The target was the bacterial ribonuclease VapC.

Target sequence: MIVLDTNVLSETMKPDPDDRAMIWFRAQSRDRLFTTAITKVEMLYGLRTMEHSERKEKKSAVINAILNVDFAGKVLSFDRDAARRYAEIFASRKEAGRPIEEFDAMIAAIAQSKGAILATRNVKDFVNCDIEVVNPWAVS

Starting nanobody, numbered sequentially along the chain: EVQLVESGGGLVQAGGSLGLSCSASGLNFSSYDFGWYRQAPGKQREFVARIEPDGTIVYADTVKGRFTISRDNAKNTVYLQMNSLKPEDTAVYYCSSFLFLYTFYWGQGTLVTVSS

Predicted starting complex, target first:
Amino acid sequence: MIVLDTNVLSETMKPDPDDRAMIWFRAQSRDRLFTTAITKVEMLYGLRTMEHSERKEKKSAVINAILNVDFAGKVLSFDRDAARRYAEIFASRKEAGRPIEEFDAMIAAIAQSKGAILATRNVKDFVNCDIEVVNPWAVS
Amino acid sequence: EVQLVESGGGLVQAGGSLGLSCSASGLNFSSYDFGWYRQAPGKQREFVARIEPDGTIVYADTVKGRFTISRDNAKNTVYLQMNSLKPEDTAVYYCSSFLFLYTFYWGQGTLVTVSS
């Protein structure tokens, strides 16, 4: 199980994505790729703030297909177990003088609760979160 | 310049069948995913089907079992066979091409009208 953070998933929606990230994506089994409710929040909010346009309609169709077809049953919730793990991650990072952003802590907590690998470009943001981290841009 | 041109739209009675095709040019056809989206009047554009270079096929639940997507790499053409058509299938159908989950080229659309 590999959890994609928002920036990793967003790379797959760019006109000219980084070749290293795409090589990594093509090497993964689609059944092993997951995302989170946090990423869903960020994508839906981005759509909600766009003005009505053909561009918005096209982007909405793509995002809905990704979330509801490609990631059907694979959008992980921030549940009770994740909430407990979040509290520990957030407090531990604050005590160490290395605070973590709230959304990042939620994503890390979800990944930890599932024993998943977190795929992110910003590996340093997730140090000491007791999760395995991979950077799709650093492969090769 | 990438161009996707749909054809085969028209009027069909409920329960009938219709075949759509999409000719692609200006890209390496065998390397791209191709798909179909549709947009009914007053509704959001929605995913219908996708076919990947390795032959992997994905359908929206609303069309699964009724629609069949296929591709012919020699003709640079993707097809959508629509069977057991319902009035709610009435929409403009758009061909799309993309690489992995990414980058969409869009056709101009072809209208399908399913009458009761």

All the structures and binding effects described here were predicted by computation, and none was measured.

The first mutant combined V58M in CDR2 with L101I in CDR3. The nanobody's Val58 had rested against the target's Val69, and its Leu101 against Thr12. The pair was predicted to be deleterious. No reliable binding pose emerged, so neither substitution could be singled out, and the starting design remained the parent sequence.

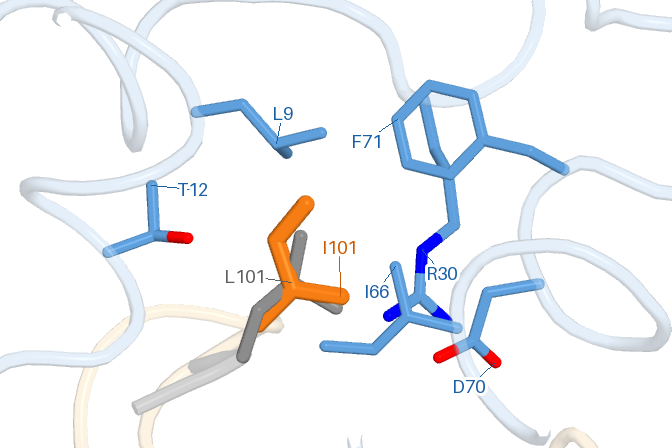
L101I near the target's Thr12, Ile66 and Phe71, with the old side chain gray, the new one orange and target residues blue, as in all close-ups. The close-ups each come from a single predicted structure, whose polar contacts are dashed; the discussion ignores those that don't recur across predictions.

Next came L99R and L101W, both in CDR3, where Leu99 had only grazed the target's Arg26 and Leu101 lay on Thr12. This mutant scored below the parent and could not be placed with confidence. Tryptophan may have been too bulky for the leucine's place, though the arginine had changed with it.

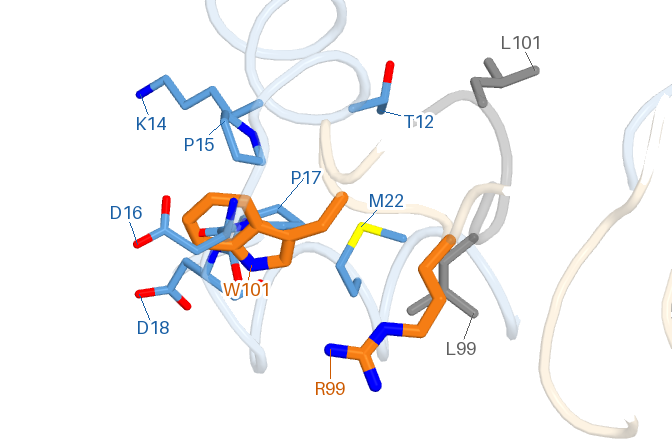
L101W and L99R overlaid on the parent's pose, near the target's Thr12, Pro17 and Met22.

F100N and Y102F altered two aromatic residues of CDR3. Phe100 had leaned on the target's Phe25 and Arg30, while Tyr102 touched Thr12 and Pro17 and shared a backbone hydrogen bond with Thr12. Predicted binding was reduced, and the pose was uncertain. Losing either the ring at 100 or the hydroxyl at 102 could have been responsible.

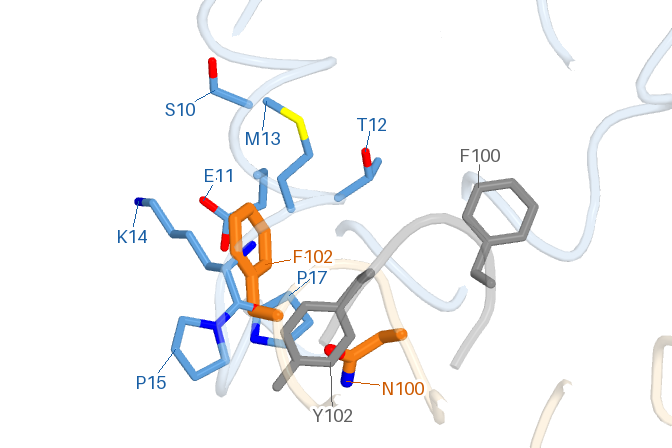
Y102F and F100N overlaid on the parent's pose, near the target's Thr12, Pro15 and Pro17.

With L101W and Y102W, both CDR3 residues that lay against the target's Thr12 became tryptophan. The mutant was inferior by the score and had no dependable pose. Perhaps neighboring indole rings were more than this surface could accommodate.

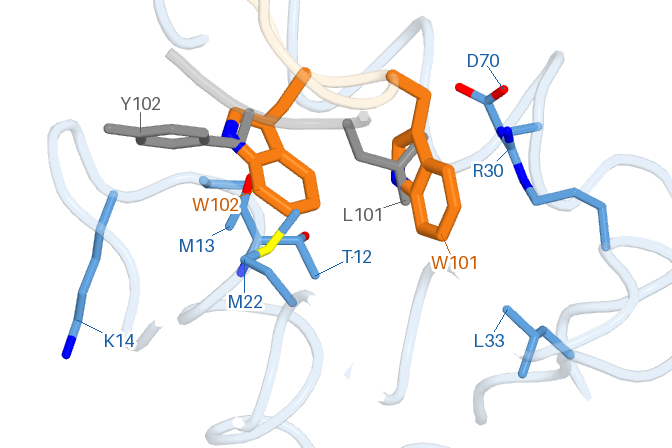
Y102W and L101W overlaid on the parent's pose, near the target's Thr12, Met13 and Met22.

R50W stood alone, in CDR2. Arg50 had formed a salt bridge with the target's Asp70, while also sitting near the like charge of Arg30. The substitution was expected to hurt, and it left the pose unresolved. Tryptophan cannot make that salt bridge, which suggested that the attraction was worth more than any relief from repulsion.

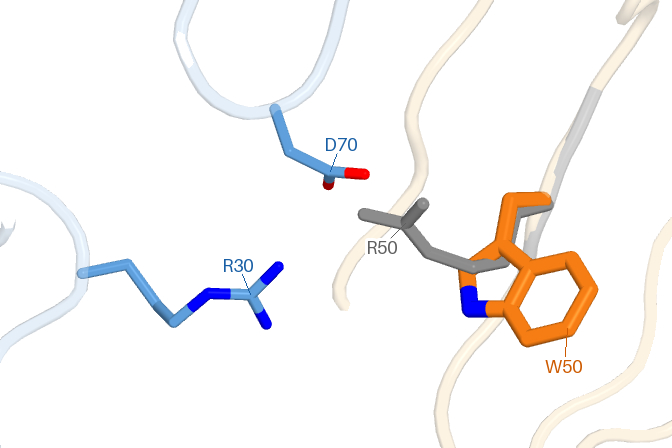
R50W overlaid on the parent's pose, near the target's Arg30 and Asp70.

Back in CDR3, F98R was paired with T103V. Phe98 had no lasting contact with the target, and Thr103 hydrogen-bonded to the backbone of the target's Pro15. Predicted binding was greatly improved, and this mutant became the parent sequence.

Arg98 now joined Arg50 in pairing with Asp70, despite the nearby Arg30, and Val103 settled against the target's helical Val62. Elsewhere in the loop, Phe100 left Arg30, Phe104 left Val62, and Tyr102 lost its backbone bond to Thr12. The added salt bridge and the greasy contact between valines were both plausible contributors, but their shares could not be separated.

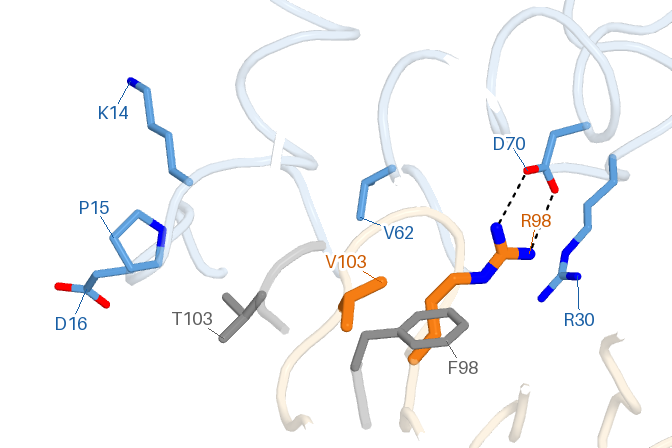
T103V and F98R with the target's Pro15, Arg30, Val62 and Asp70.

D33Q in CDR1 and R50K in CDR2 then addressed the charged residues. The nanobody's Asp33 had a salt bridge to the target's Arg30, and Arg50 had its own to Asp70. The mutant scored far below the new parent, with no trustworthy pose. Glutamine gave up a charge and lysine offered less reach and fewer hydrogen bonds than arginine, so either could have weakened this network.

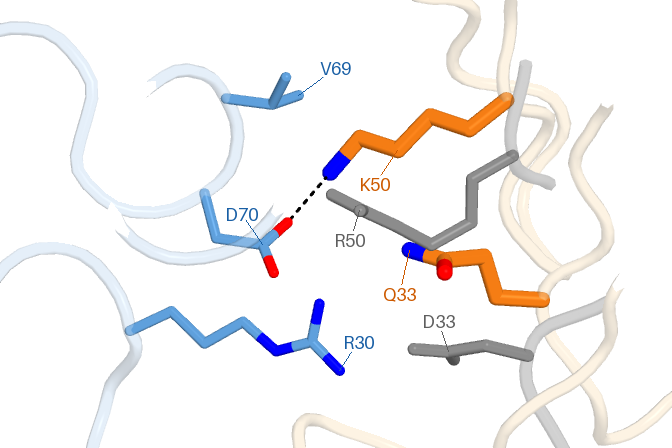
R50K and D33Q with the target's Arg30, Val69 and Asp70.

R98K came with Y102L. Arg98 was paired with the target's Asp70, and Tyr102 now lay along the stretch from Thr12 to Pro15, hydrogen-bonding to the backbone of Lys14. Together they were predicted to be strongly deleterious.

Lys98 kept the salt bridge, but Leu102 shifted to Thr12, Pro17 and Met22, without the hydrogen bond. Although Glu52 and Phe100 picked up contacts around the target's Arg30, the framework suffered: Tyr37 left Ala61, and Arg45 lost its salt bridge to Glu54. The whole nanobody may have sat differently.

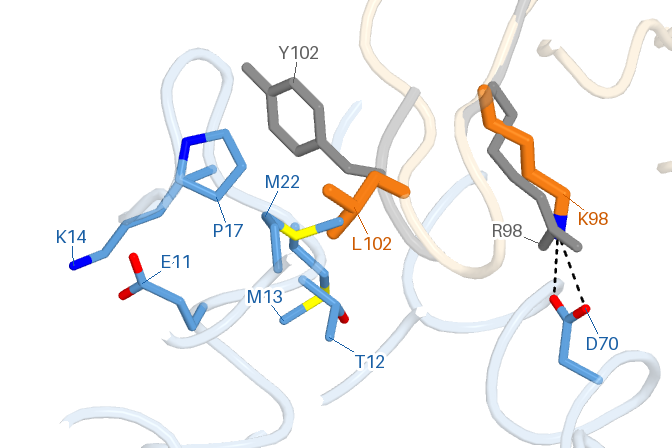
Y102L and R98K with the target's Thr12, Pro17, Met22 and Asp70.

L99M and Y102M replaced a leucine with no steady partner and that same tyrosine along the target's Thr12 to Pro15. The result was inferior by the score. Met99 only brushed Arg26, and Arg50 moved away from Arg30. Met102, like the leucine before it, turned toward Pro17 and Met22, hinting that an aliphatic chain could not hold the tyrosine's place along the target's loop.

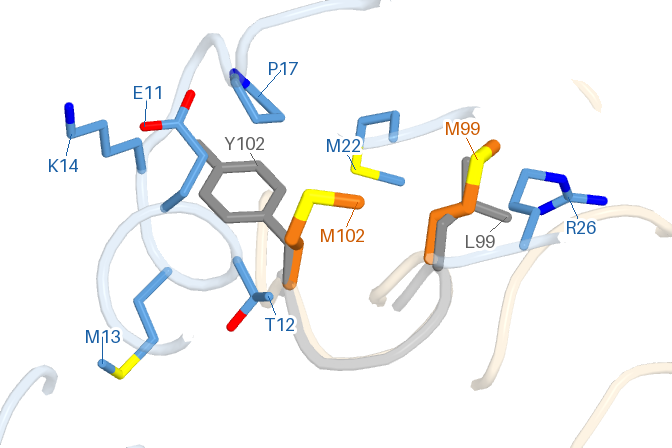
Y102M and L99M with the target's Thr12, Pro17, Met22 and Arg26.

L101V was made by itself. In this parent, Leu101 nestled among the target's Thr12, Phe25, Ile66, Asp70 and Phe71, a largely hydrophobic hollow between helices. Predicted binding fell sharply, and no convincing pose remained. Valine is shorter and branches next to the backbone, so it probably could not fill the hollow. The earlier isoleucine and tryptophan mutants were also consistent with a need for leucine's particular shape.

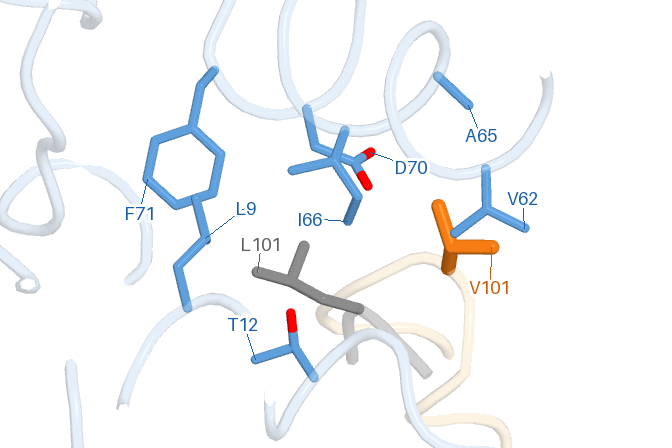
L101V with the target's Thr12, Ile66, Asp70 and Phe71.

L99R then returned on its own, at a position that had no consistent contact with the target. It was predicted to be beneficial and was carried into the parent sequence. Arg99 found no stable partner either, so its own contacts did not explain the gain. However, Leu101 acquired a backbone hydrogen bond to Thr12, while Arg50 drew away from Arg30 and Glu52 lost its salt bridge to that residue. The effect may have been indirect, through the way CDR3 was seated.

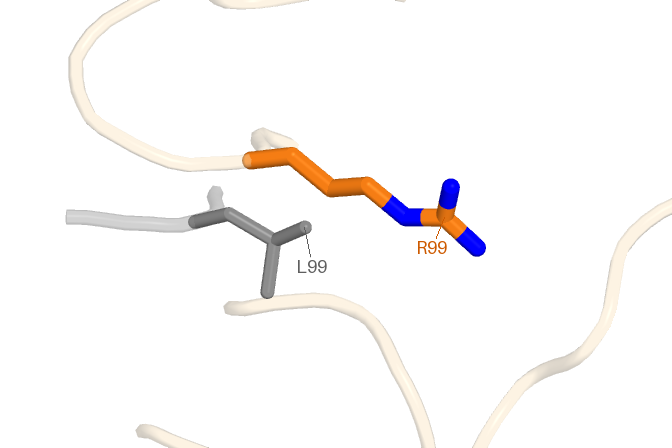
L99R, with no target residue close enough to be drawn.

The following mutant joined R50W to F100L. Arg50 still paired with the target's Asp70, and Phe100 now rested on Pro17, Met22 and Arg26. These substitutions were expected to hurt badly, and the complex could not be modelled with confidence. R50W had already scored poorly alone in the starting design, so the cost of F100L remained unknown.

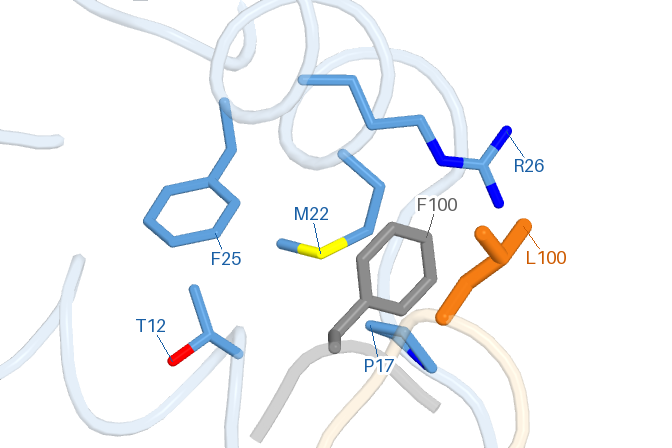
F100L overlaid on the parent's pose, near the target's Pro17, Met22 and Arg26.

F100K and L101G changed the middle of CDR3. Phe100 covered the target's patch around Met22, while Leu101 touched Thr12, Met13, Ile66 and Asp70 and made its backbone bond to Thr12. The mutant scored far below the parent and lacked a credible pose. Glycine would have emptied the hollow and loosened the loop, and lysine would have brought positive charge near Arg26.

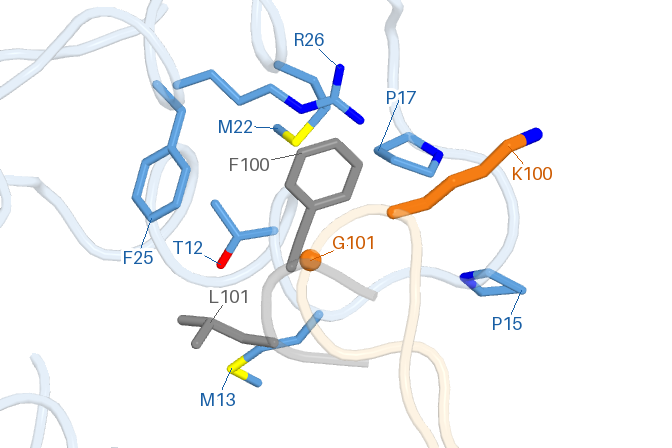
L101G and F100K overlaid on the parent's pose, near the target's Thr12, Met22 and Arg26.

F100S and Y102S put serine on both sides of Leu101, replacing the rings that lay on the target's Pro17, Met22 and Arg26 and on its Met13, Lys14 and Pro15. Predicted binding was greatly reduced, and again the pose was in doubt. Small polar side chains presumably left bare the surface those rings had buried.

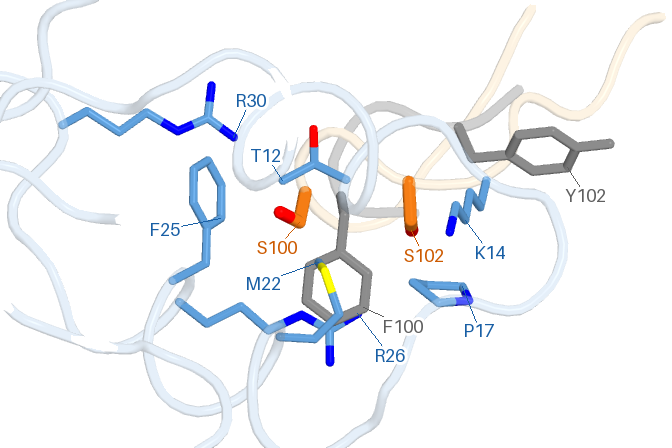
Y102S and F100S with the target's Lys14, Pro17, Met22 and Arg26.

V58A in CDR2 and F104A in CDR3 trimmed residues that touched the target's Val69 and Pro15, respectively. This mutant was superior by the score and took over as the parent sequence. Ala58 hardly reached Val69 and Ala104 made no lasting contact, yet Tyr102 regained its backbone hydrogen bond to Thr12. Less bulk at the margins may have let the loop settle closer, though neither substitution was tested alone.

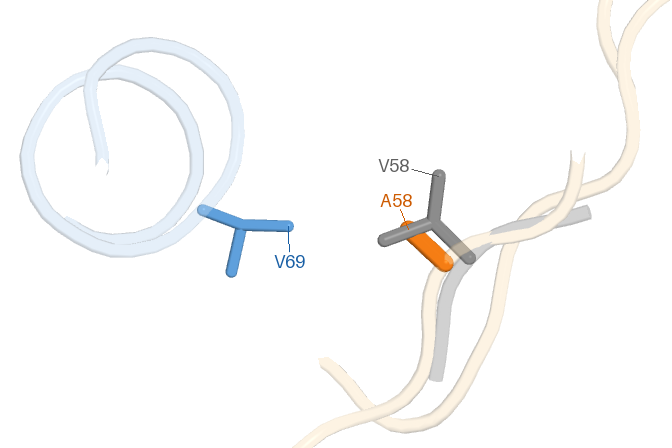
V58A with the target's Val69.

R99Y was combined with L101I. Arg99 had only skimmed the target's Thr12, whereas Leu101 bonded to its backbone and lay against Thr12, Ile66 and Asp70. The prediction was strongly deleterious.

Tyr99 did gain packing and a hydrogen bond with Arg26. But Ile101 touched only Thr12 and Phe25, both backbone bonds to Thr12 disappeared, Phe100 left Pro17, and Tyr102 left Met13. As with valine, branching near the backbone at 101 may have unseated the loop, although the new tyrosine could also have pulled it aside.

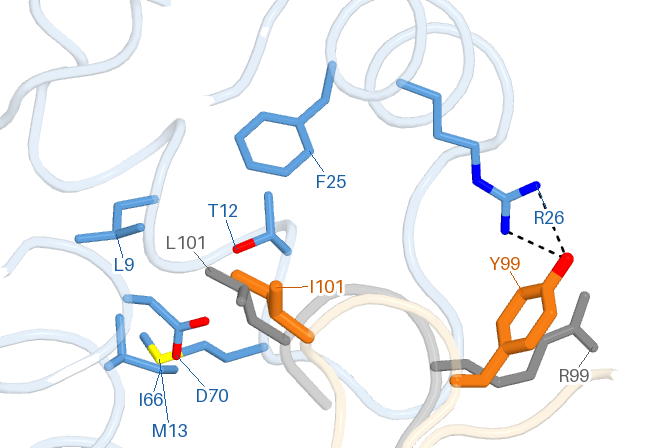
L101I and R99Y with the target's Thr12, Phe25, Arg26 and Ile66.

R98T and R99K replaced the arginine paired with the target's Asp70 and its neighbor, which had little contact beyond brushing Thr12. Predicted binding was much reduced. Neither new residue engaged the target steadily, and Phe100 slipped off Pro17. The missing salt bridge was the likeliest cause, although it could not explain the earlier R98K mutant, which had kept that bridge but also lost Tyr102.

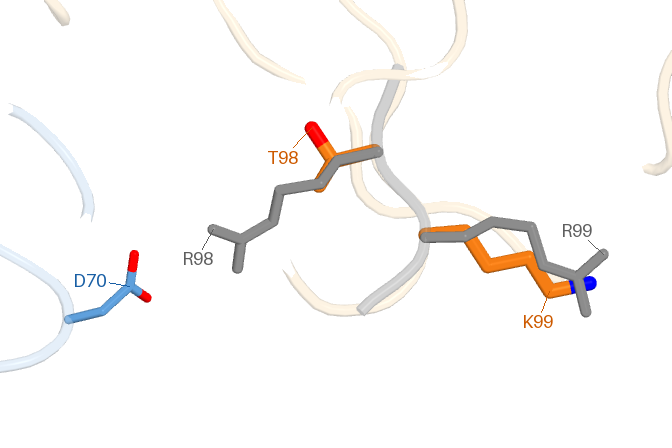
R98T and R99K with the target's Asp70.

The best design overall therefore carried V58A, F98R, L99R, T103V and F104A. It scored far above the starting nanobody, with a confidently predicted interface.

Final sequence: EVQLVESGGGLVQAGGSLGLSCSASGLNFSSYDFGWYRQAPGKQREFVARIEPDGTIAYADTVKGRFTISRDNAKNTVYLQMNSLKPEDTAVYYCSSRRFLYVAYWGQGTLVTVSS

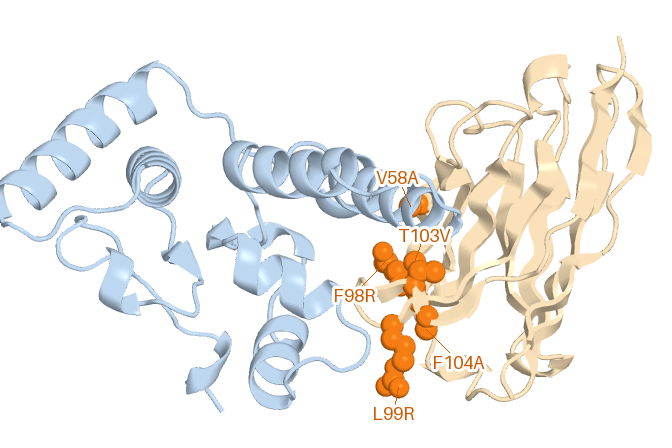
The final complex, with the target pale blue, the nanobody pale orange and the side chains that differ from the start as orange spheres.

So what did this target want? The predictions favored a CDR3 with leucine at 101, filling the hollow by the target's Thr12 and Ile66, flanked by Phe100 on Pro17, Met22 and Arg26 and by Tyr102 along Met13 to Pro15. The backbones of 101 and 102 both hydrogen-bonded to Thr12. They also favored arginines at 50 and 98 facing Asp70, and a small hydrophobic residue at 103 against Val62. The framework, never varied, supplied the rest: Tyr37, Phe47 and Trp106 lay along the target's helix from Lys58 to Val69, while Gln39 and Arg45 met Glu57 and Glu54.

Away from that core, the predictions preferred arginine to leucine at 99, and alanines at 58 and 104 as a pair. They argued against shortening or reshaping Leu101, giving up the arginines at Asp70, or replacing the flanking aromatic rings, though those rings were only ever changed alongside another substitution.